Student: The target is the formate dehydrogenase F4B subunit from Rhodobacterales: MMALIEALVADHPDALSPLGAGLMTAAHLGIAHDSRSFARKFGLAHALVLRECTLLAHEHDLLTVESRGDKSQRLFYQLSDTGRATVERACDDTDTNAHLSAAGSAKEYAS

The starting nanobody, numbered sequentially like the target, is: QVQLQESGGGLVQAGGSLRLSCTTSGRTSSLFEISWFRQAPGEEREFVGAIVLKNDFTYYADSVKGRFTISRDNAKNTFYLQMNSLKTEDTAVYYCAARAKGGYTYGEGVDYWGQGTQVTVSS

Co-folded model of the target and the binder:
């Protein structure tokens, strides 16, 4: 989880805070699909999470808002197509780096 | 450049209501969000609520949810904070704030601050 968050922030330093990258990572891993569950699991004020969700959804097109709870302000969301591609690229970079390190080690070992 | 001017603060008894106004001027088309913060003596400044300008989506801190409502009047470039069922712990300086489009989310996420208006809730 932390490695993906760091990769996302490094890939998009002007658009993503660690909180925004954390929201995207948690959605990718299926850890949280709504603002209140995320806020509770990570010990954050719900309004802070809501602000980040609305920024990701409405300015950056990285989340898609599916619905809002009646009285709780609870925002239900998924990664958008753009958000999914962004996370998958960061995952591939992380896996590629680990793969290249492993392949480099195997190459040195075999030679 | 954006200017924000709060008005409507004052003294009100607990259980009462008060409406704050925030008039915006300058390059207001560059704004993403208008928000309200408050600061009580000896405390950190606290988020109260916001309205996203694209679609009028509103959200609030849990401490004020159900009692405070944000609205706008586009003809007057004015945003309102309606405060109902006021409590003594709502006593604070209230600030209007704005976030520009294209920014990042670090810190309080505010590009422009108003000067603040005092709200005092007496028992």

Tutor: All structures and binding changes here are computer predictions, not laboratory measurements.

Student: What do the binder mutations Phe32Ser, Gly103Tyr and Gly109Tyr do?

Tutor: Predicted binding is greatly reduced against the starting design, our reference. Phe32 lies against the target's Leu55, His58 and Glu59, a helical surface that serine is probably too small to cover. The mutant has no reliable pose, however, and either new tyrosine could also interfere.

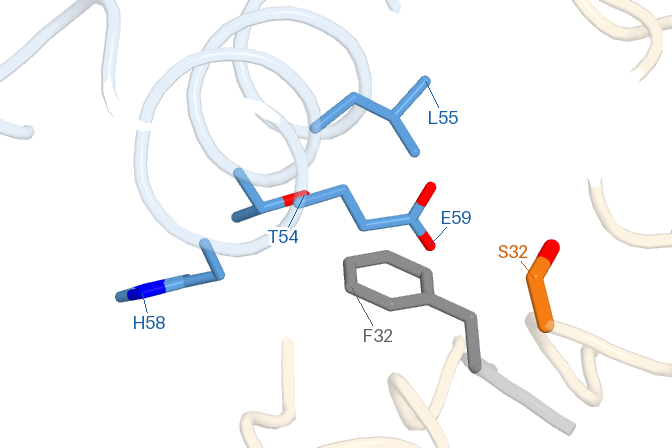
Phe32Ser beside target Leu55, His58 and Glu59, with the old side chain gray, the new orange and the target blue. These views use one predicted model apiece and draw its polar contacts as dashes; some don't hold up in repeat predictions, and the text doesn't count them.

Student: And Phe57Asp with Tyr59Phe?

Tutor: That pair comes out behind in the prediction. In the reference, Phe57 meets target Thr54, Arg68 and Leu75, while Tyr59 meets target Leu50 and Arg51. Losing one's ring or the other's hydroxyl may matter, but the mutant's placement is uncertain.

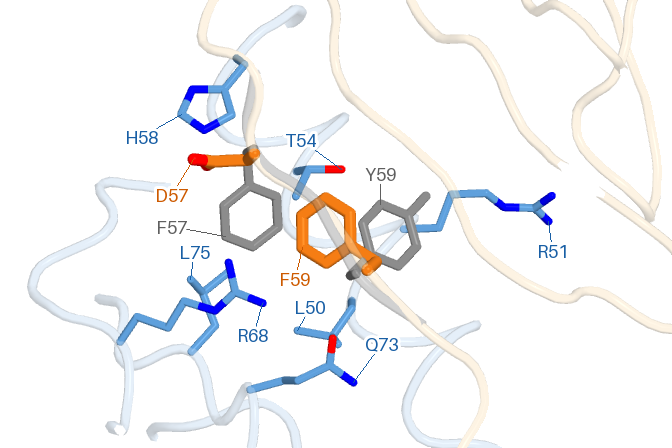
Phe57Asp and Tyr59Phe near target Leu50, Arg51, Arg68 and Leu75.

Student: What about Asn55Asp and Gly109Lys?

Tutor: Predicted binding is reduced. Asn55 hydrogen-bonds to target His58, and Gly109 grazes target Arg51. No dependable pose emerges, though lysine plausibly brings unwelcome bulk and positive charge beside that arginine.

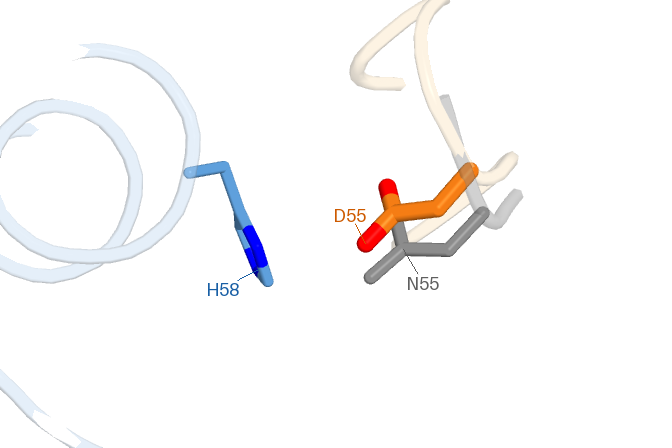
Asn55Asp beside target His58.

Student: How do Tyr106Asp and Gly107Ala fare?

Tutor: They fall far behind in the prediction. In CDR3, Tyr106 rests on target Pro18, and Gly107 brushes target Arg51. Aspartate may sacrifice packing, or alanine may crowd the loop; the new contacts are unresolved.

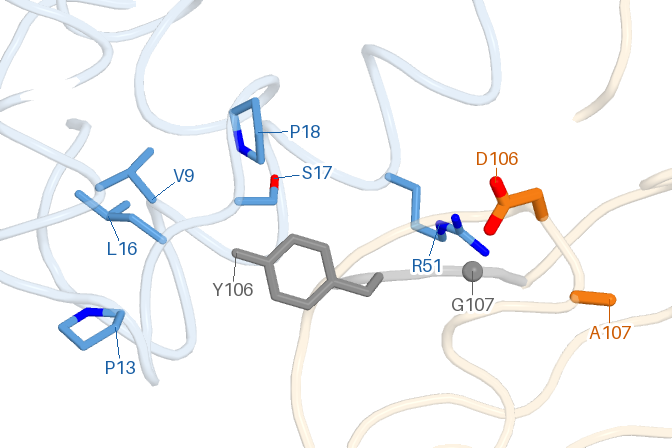
Tyr106Asp and Gly107Ala near target Pro18 and Arg51.

Student: What happens with Leu31Ile, Asn55Asp and Val110Ala?

Tutor: Predicted binding is greatly improved, and this becomes the reference. Binder position 55 trades its hydrogen bond to target His58 for a salt bridge with target Arg68, while positions 31 and 110 make no consistent contact. Elsewhere, binder Arg99 gains a hydrogen bond to target Arg51's backbone, and binder Asp62 loses its bridge to target Arg36. The new charge pair is a plausible cause, but nothing isolates it, and Asn55Asp comes out behind alongside Gly109Lys.

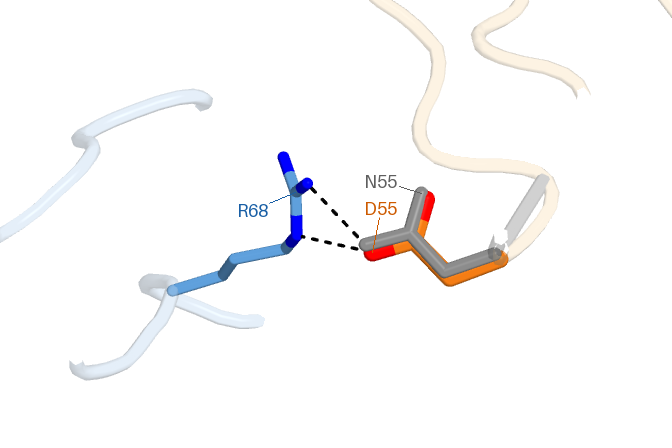
Asn55Asp beside target Arg68.

Student: From there, what do Lys101Tyr, Gly102Tyr and Tyr104Met do?

Tutor: They reduce predicted binding. Position 101 stays peripheral, and 102 keeps its backbone hydrogen bond to target Glu59. Methionine loses Tyr104's packing against target Asp14, and binder Tyr106 leaves target Leu16, suggesting a looser CDR3 fit.

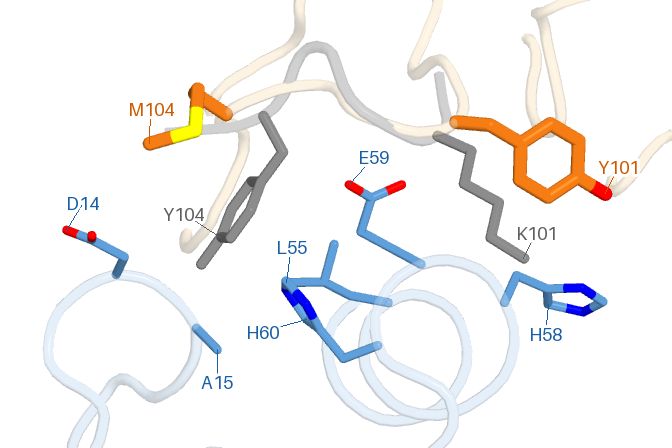
Lys101Tyr and Tyr104Met near target Asp14, His58 and Glu59.

Student: And Arg99Ser with Tyr104Phe?

Tutor: This mutant comes out far behind in the prediction. Phe104 still meets target Asp14. Ser99 hydrogen-bonds to target Arg51 but lacks arginine's packing there, and binder Phe57 loses target Leu75. Arg99's reach may be worth the cost of neighbouring positive charges.

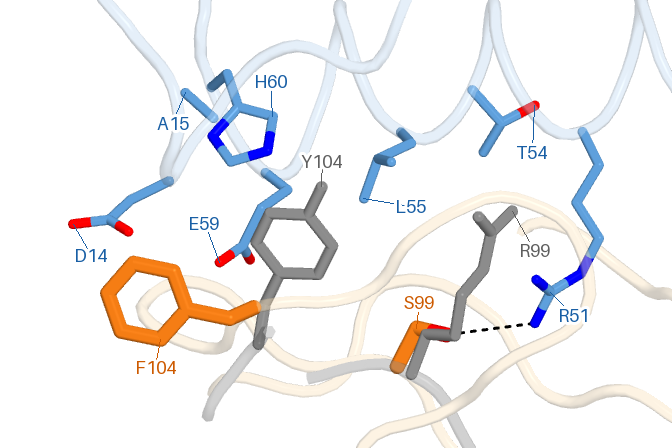
Arg99Ser and Tyr104Phe near target Arg51 and Asp14.

Student: How about Phe32Tyr, Phe57Tyr and Ala110Trp?

Tutor: Predicted binding is sharply reduced. Phe32 covers the target helix, Phe57 sits among target Leu50, Arg68, Gln73 and Leu75, and Ala110 has no regular partner. An added hydroxyl or the bulky tryptophan might fit poorly, but without a reliable pose the cause stays open.

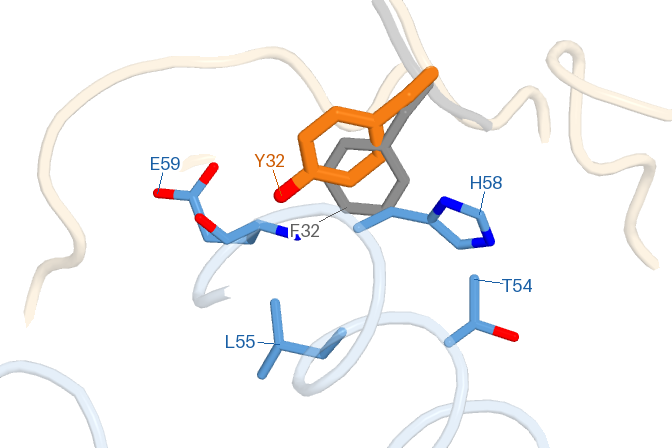
Phe32Tyr beside target Thr54, Leu55, His58 and Glu59.

Student: What do Phe32Arg and Arg99Glu give?

Tutor: A large reduction in predicted binding. They replace both the ring against target Leu55 and His58 and the long side chain against target Arg51. The mutant cannot be placed confidently, so charges that seem to complement target Glu59 and Arg51 are apparently not enough.

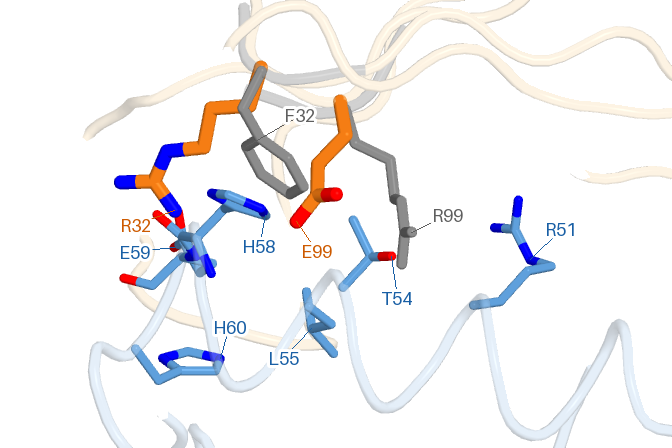
Phe32Arg and Arg99Glu near target Arg51, Leu55 and Glu59.

Student: And Thr58Phe with Lys101His?

Tutor: Predicted binding is essentially unchanged, so the reference stays. Either residue at binder position 58 only skims target Gln73. His101 packs and hydrogen-bonds with target Glu59, which lysine hardly reaches, but binder Tyr106 loses target Leu16, perhaps offsetting that.

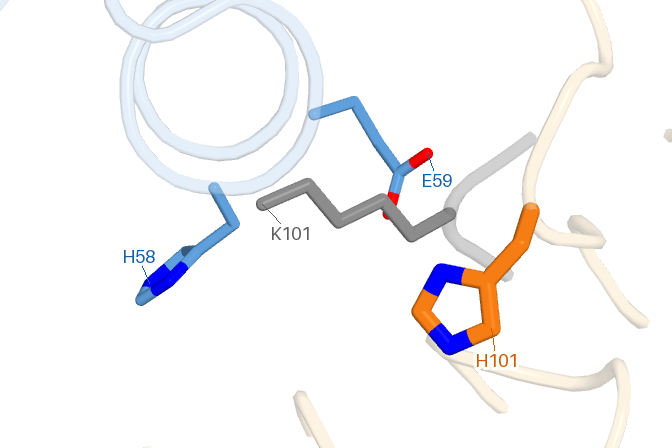
Lys101His beside target His58 and Glu59.

Student: What about Lys101Arg and Gly102Ala?

Tutor: They come out behind in the prediction. Arg101 leans on target Glu59, but Ala102 loses the backbone hydrogen bond to it, and binder Tyr106 again leaves target Leu16. The loop may shift, although glycine is not essential for that bond, since Tyr102 keeps it.

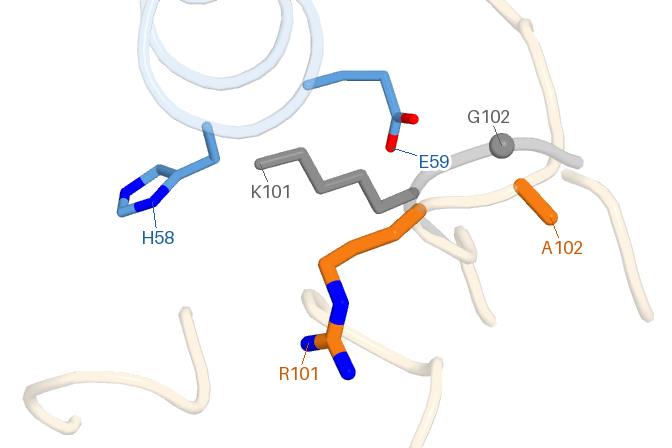
Lys101Arg and Gly102Ala beside target His58 and Glu59.

Student: How do Glu33Trp, Phe57Ser and Tyr59Asn compare?

Tutor: Predicted binding is much reduced. The mutations remove Glu33's salt bridge with target Arg51 and two rings around target Leu50 and Gln73. Small polar residues probably cannot replace that packing, though no trustworthy pose shows what they do.

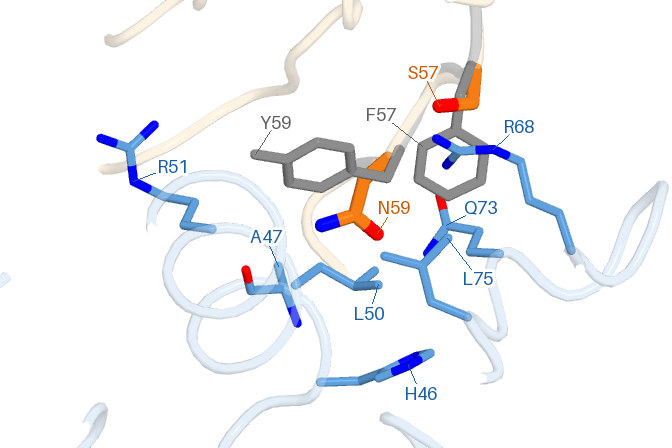
Phe57Ser and Tyr59Asn near target Leu50, Arg51, Gln73 and Leu75.

Student: And Ser35Tyr with Tyr106Asn?

Tutor: The prediction puts it far behind. Asn106 loses tyrosine's contacts with the target loop at Asp14, Leu16 and Ser17. Tyr35, like serine, scarcely meets target Arg51, yet binder Glu33 and Arg99 lose their bonds to that residue, so its bulk may disturb its neighbours.

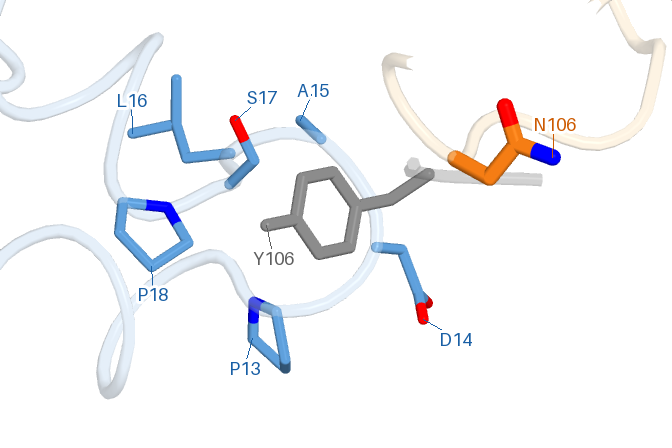
Tyr106Asn beside target Asp14, Leu16 and Ser17.

Student: What follows from Phe57Asp, Gly102Lys and Tyr104Leu?

Tutor: Predicted binding is reduced. Asp57 bridges to target Arg68, but binder Asp55 loses its own bridge there, so ring packing is seemingly spent on relocating a charge pair. Lys102 loses the backbone bond to target Glu59, while Leu104 still touches target Asp14.

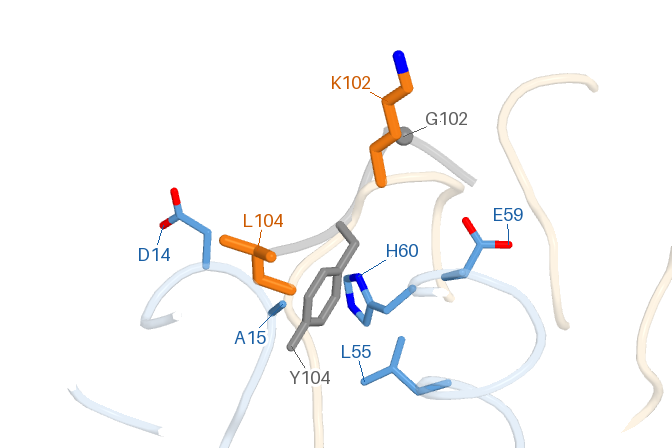
Gly102Lys and Tyr104Leu near target Glu59 and Asp14.

Student: And Phe32Leu, Asp55Asn and Tyr59Leu?

Tutor: They come out behind in the prediction. Leu32 retains only target Glu59, and Leu59 keeps target Leu50 and Arg51 but not Gln73. Asn55 returns to target His58, giving up the salt bridge. Both the smaller side chains and the lost charge could contribute.

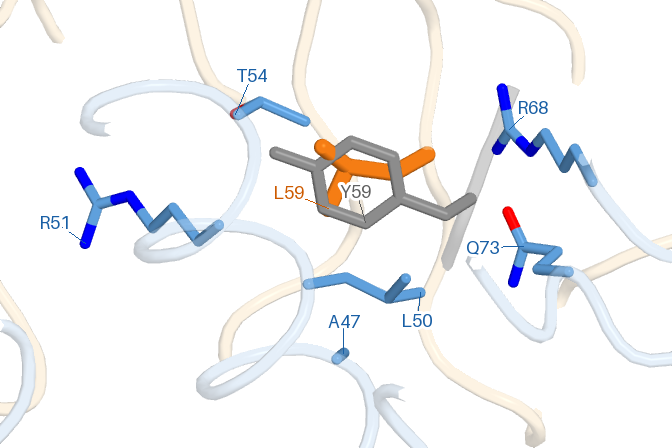
Tyr59Leu beside target Leu50, Arg51 and Gln73.

Student: What about Arg99Lys with Lys101Glu?

Tutor: Predicted binding is greatly reduced. Lysine keeps the charge but lacks arginine's branched hydrogen-bonding group near target Arg51, while Glu101 could repel target Glu59. Both ideas are tentative, as the pose is uncertain.

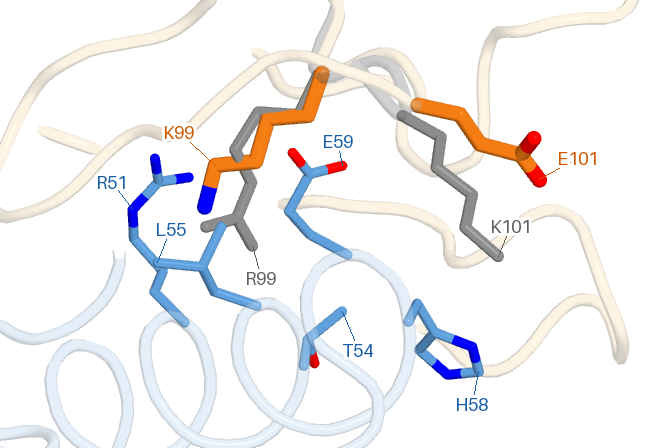
Arg99Lys and Lys101Glu near target Arg51 and Glu59.

Student: How do Asp55His and Tyr104Phe fare?

Tutor: This pair falls behind in the prediction. His55 merely grazes target Arg68, consistent with a preference for negative charge there. Phe104 loses target Asp14, though it keeps that contact alongside Arg99Ser, so the hydroxyl's role is unclear.

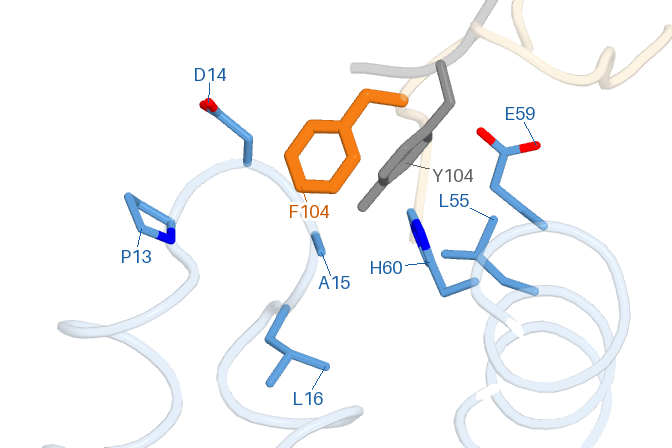
Tyr104Phe near target Asp14, Ala15 and Leu16.

Student: And Phe32Tyr with Tyr106His?

Tutor: Predicted binding is improved, making this the reference. Tyr32 keeps target His58 and Glu59 but not Thr54 or Leu55. His106 exchanges target Asp14 for Ala15 while retaining Leu16 and Ser17, and binder Gly103 gains a backbone hydrogen bond to target Glu59. The smaller ring may seat CDR3 better, but neither mutation appears alone. Tyr32 is evidently tolerated here, unlike its combination with Tyr57 and Trp110.

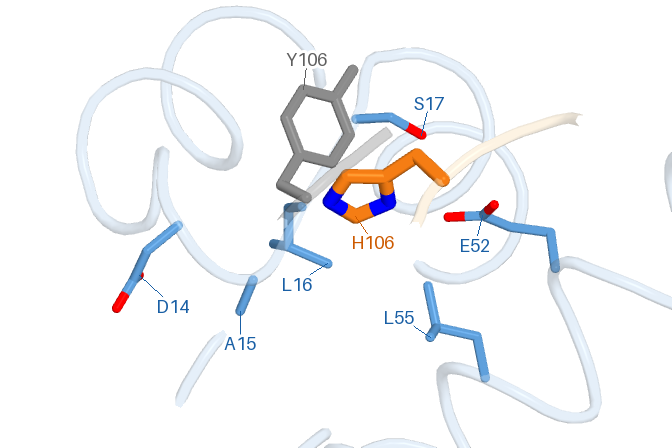
Tyr106His beside target Asp14, Ala15, Leu16 and Ser17.

Student: Which design ranks highest overall?

Tutor: The one carrying Leu31Ile, Phe32Tyr, Asn55Asp, Tyr106His and Val110Ala, far ahead of the start in the prediction and with a confidently modelled interface: QVQLQESGGGLVQAGGSLRLSCTTSGRTSSIYEISWFRQAPGEEREFVGAIVLKDDFTYYADSVKGRFTISRDNAKNTFYLQMNSLKTEDTAVYYCAARAKGGYTHGEGADYWGQGTQVTVSS

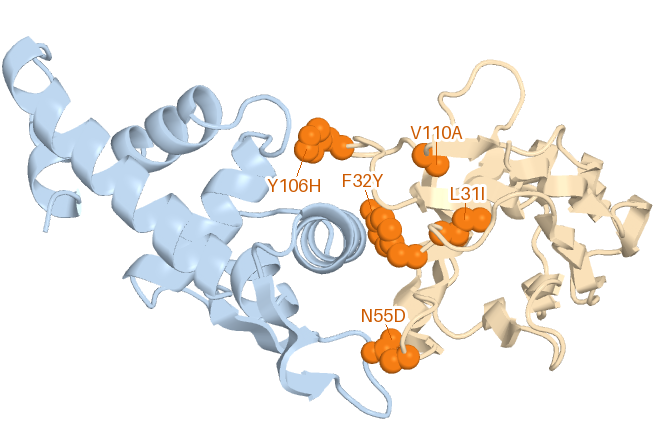
The final complex, with the target pale blue, the binder pale orange and the mutated side chains as orange spheres.

Student: So what does this target want from a binder?

Tutor: The predictions favor aromatic rings at binder positions 32, 57 and 59: Tyr32 against target His58 and Glu59, and Phe57 and Tyr59 around target Leu50 and Gln73. They also favor acids at binder positions 33 and 55, paired with target Arg51 and Arg68 respectively. In CDR3, they favor Arg99 beside target Arg51 and Thr54, rings at 104 and 106 against the target loop from Asp14 to Ser17, and glycines at 102, 103, 107 and 109, whose backbones bond to target Glu59 or Arg51.

Because the mutations come in groups, these preferences are inferences. They argue against swapping the rings for small or charged residues, replacing binder Arg99, crowding target Arg51, or giving up packing merely to match a charge.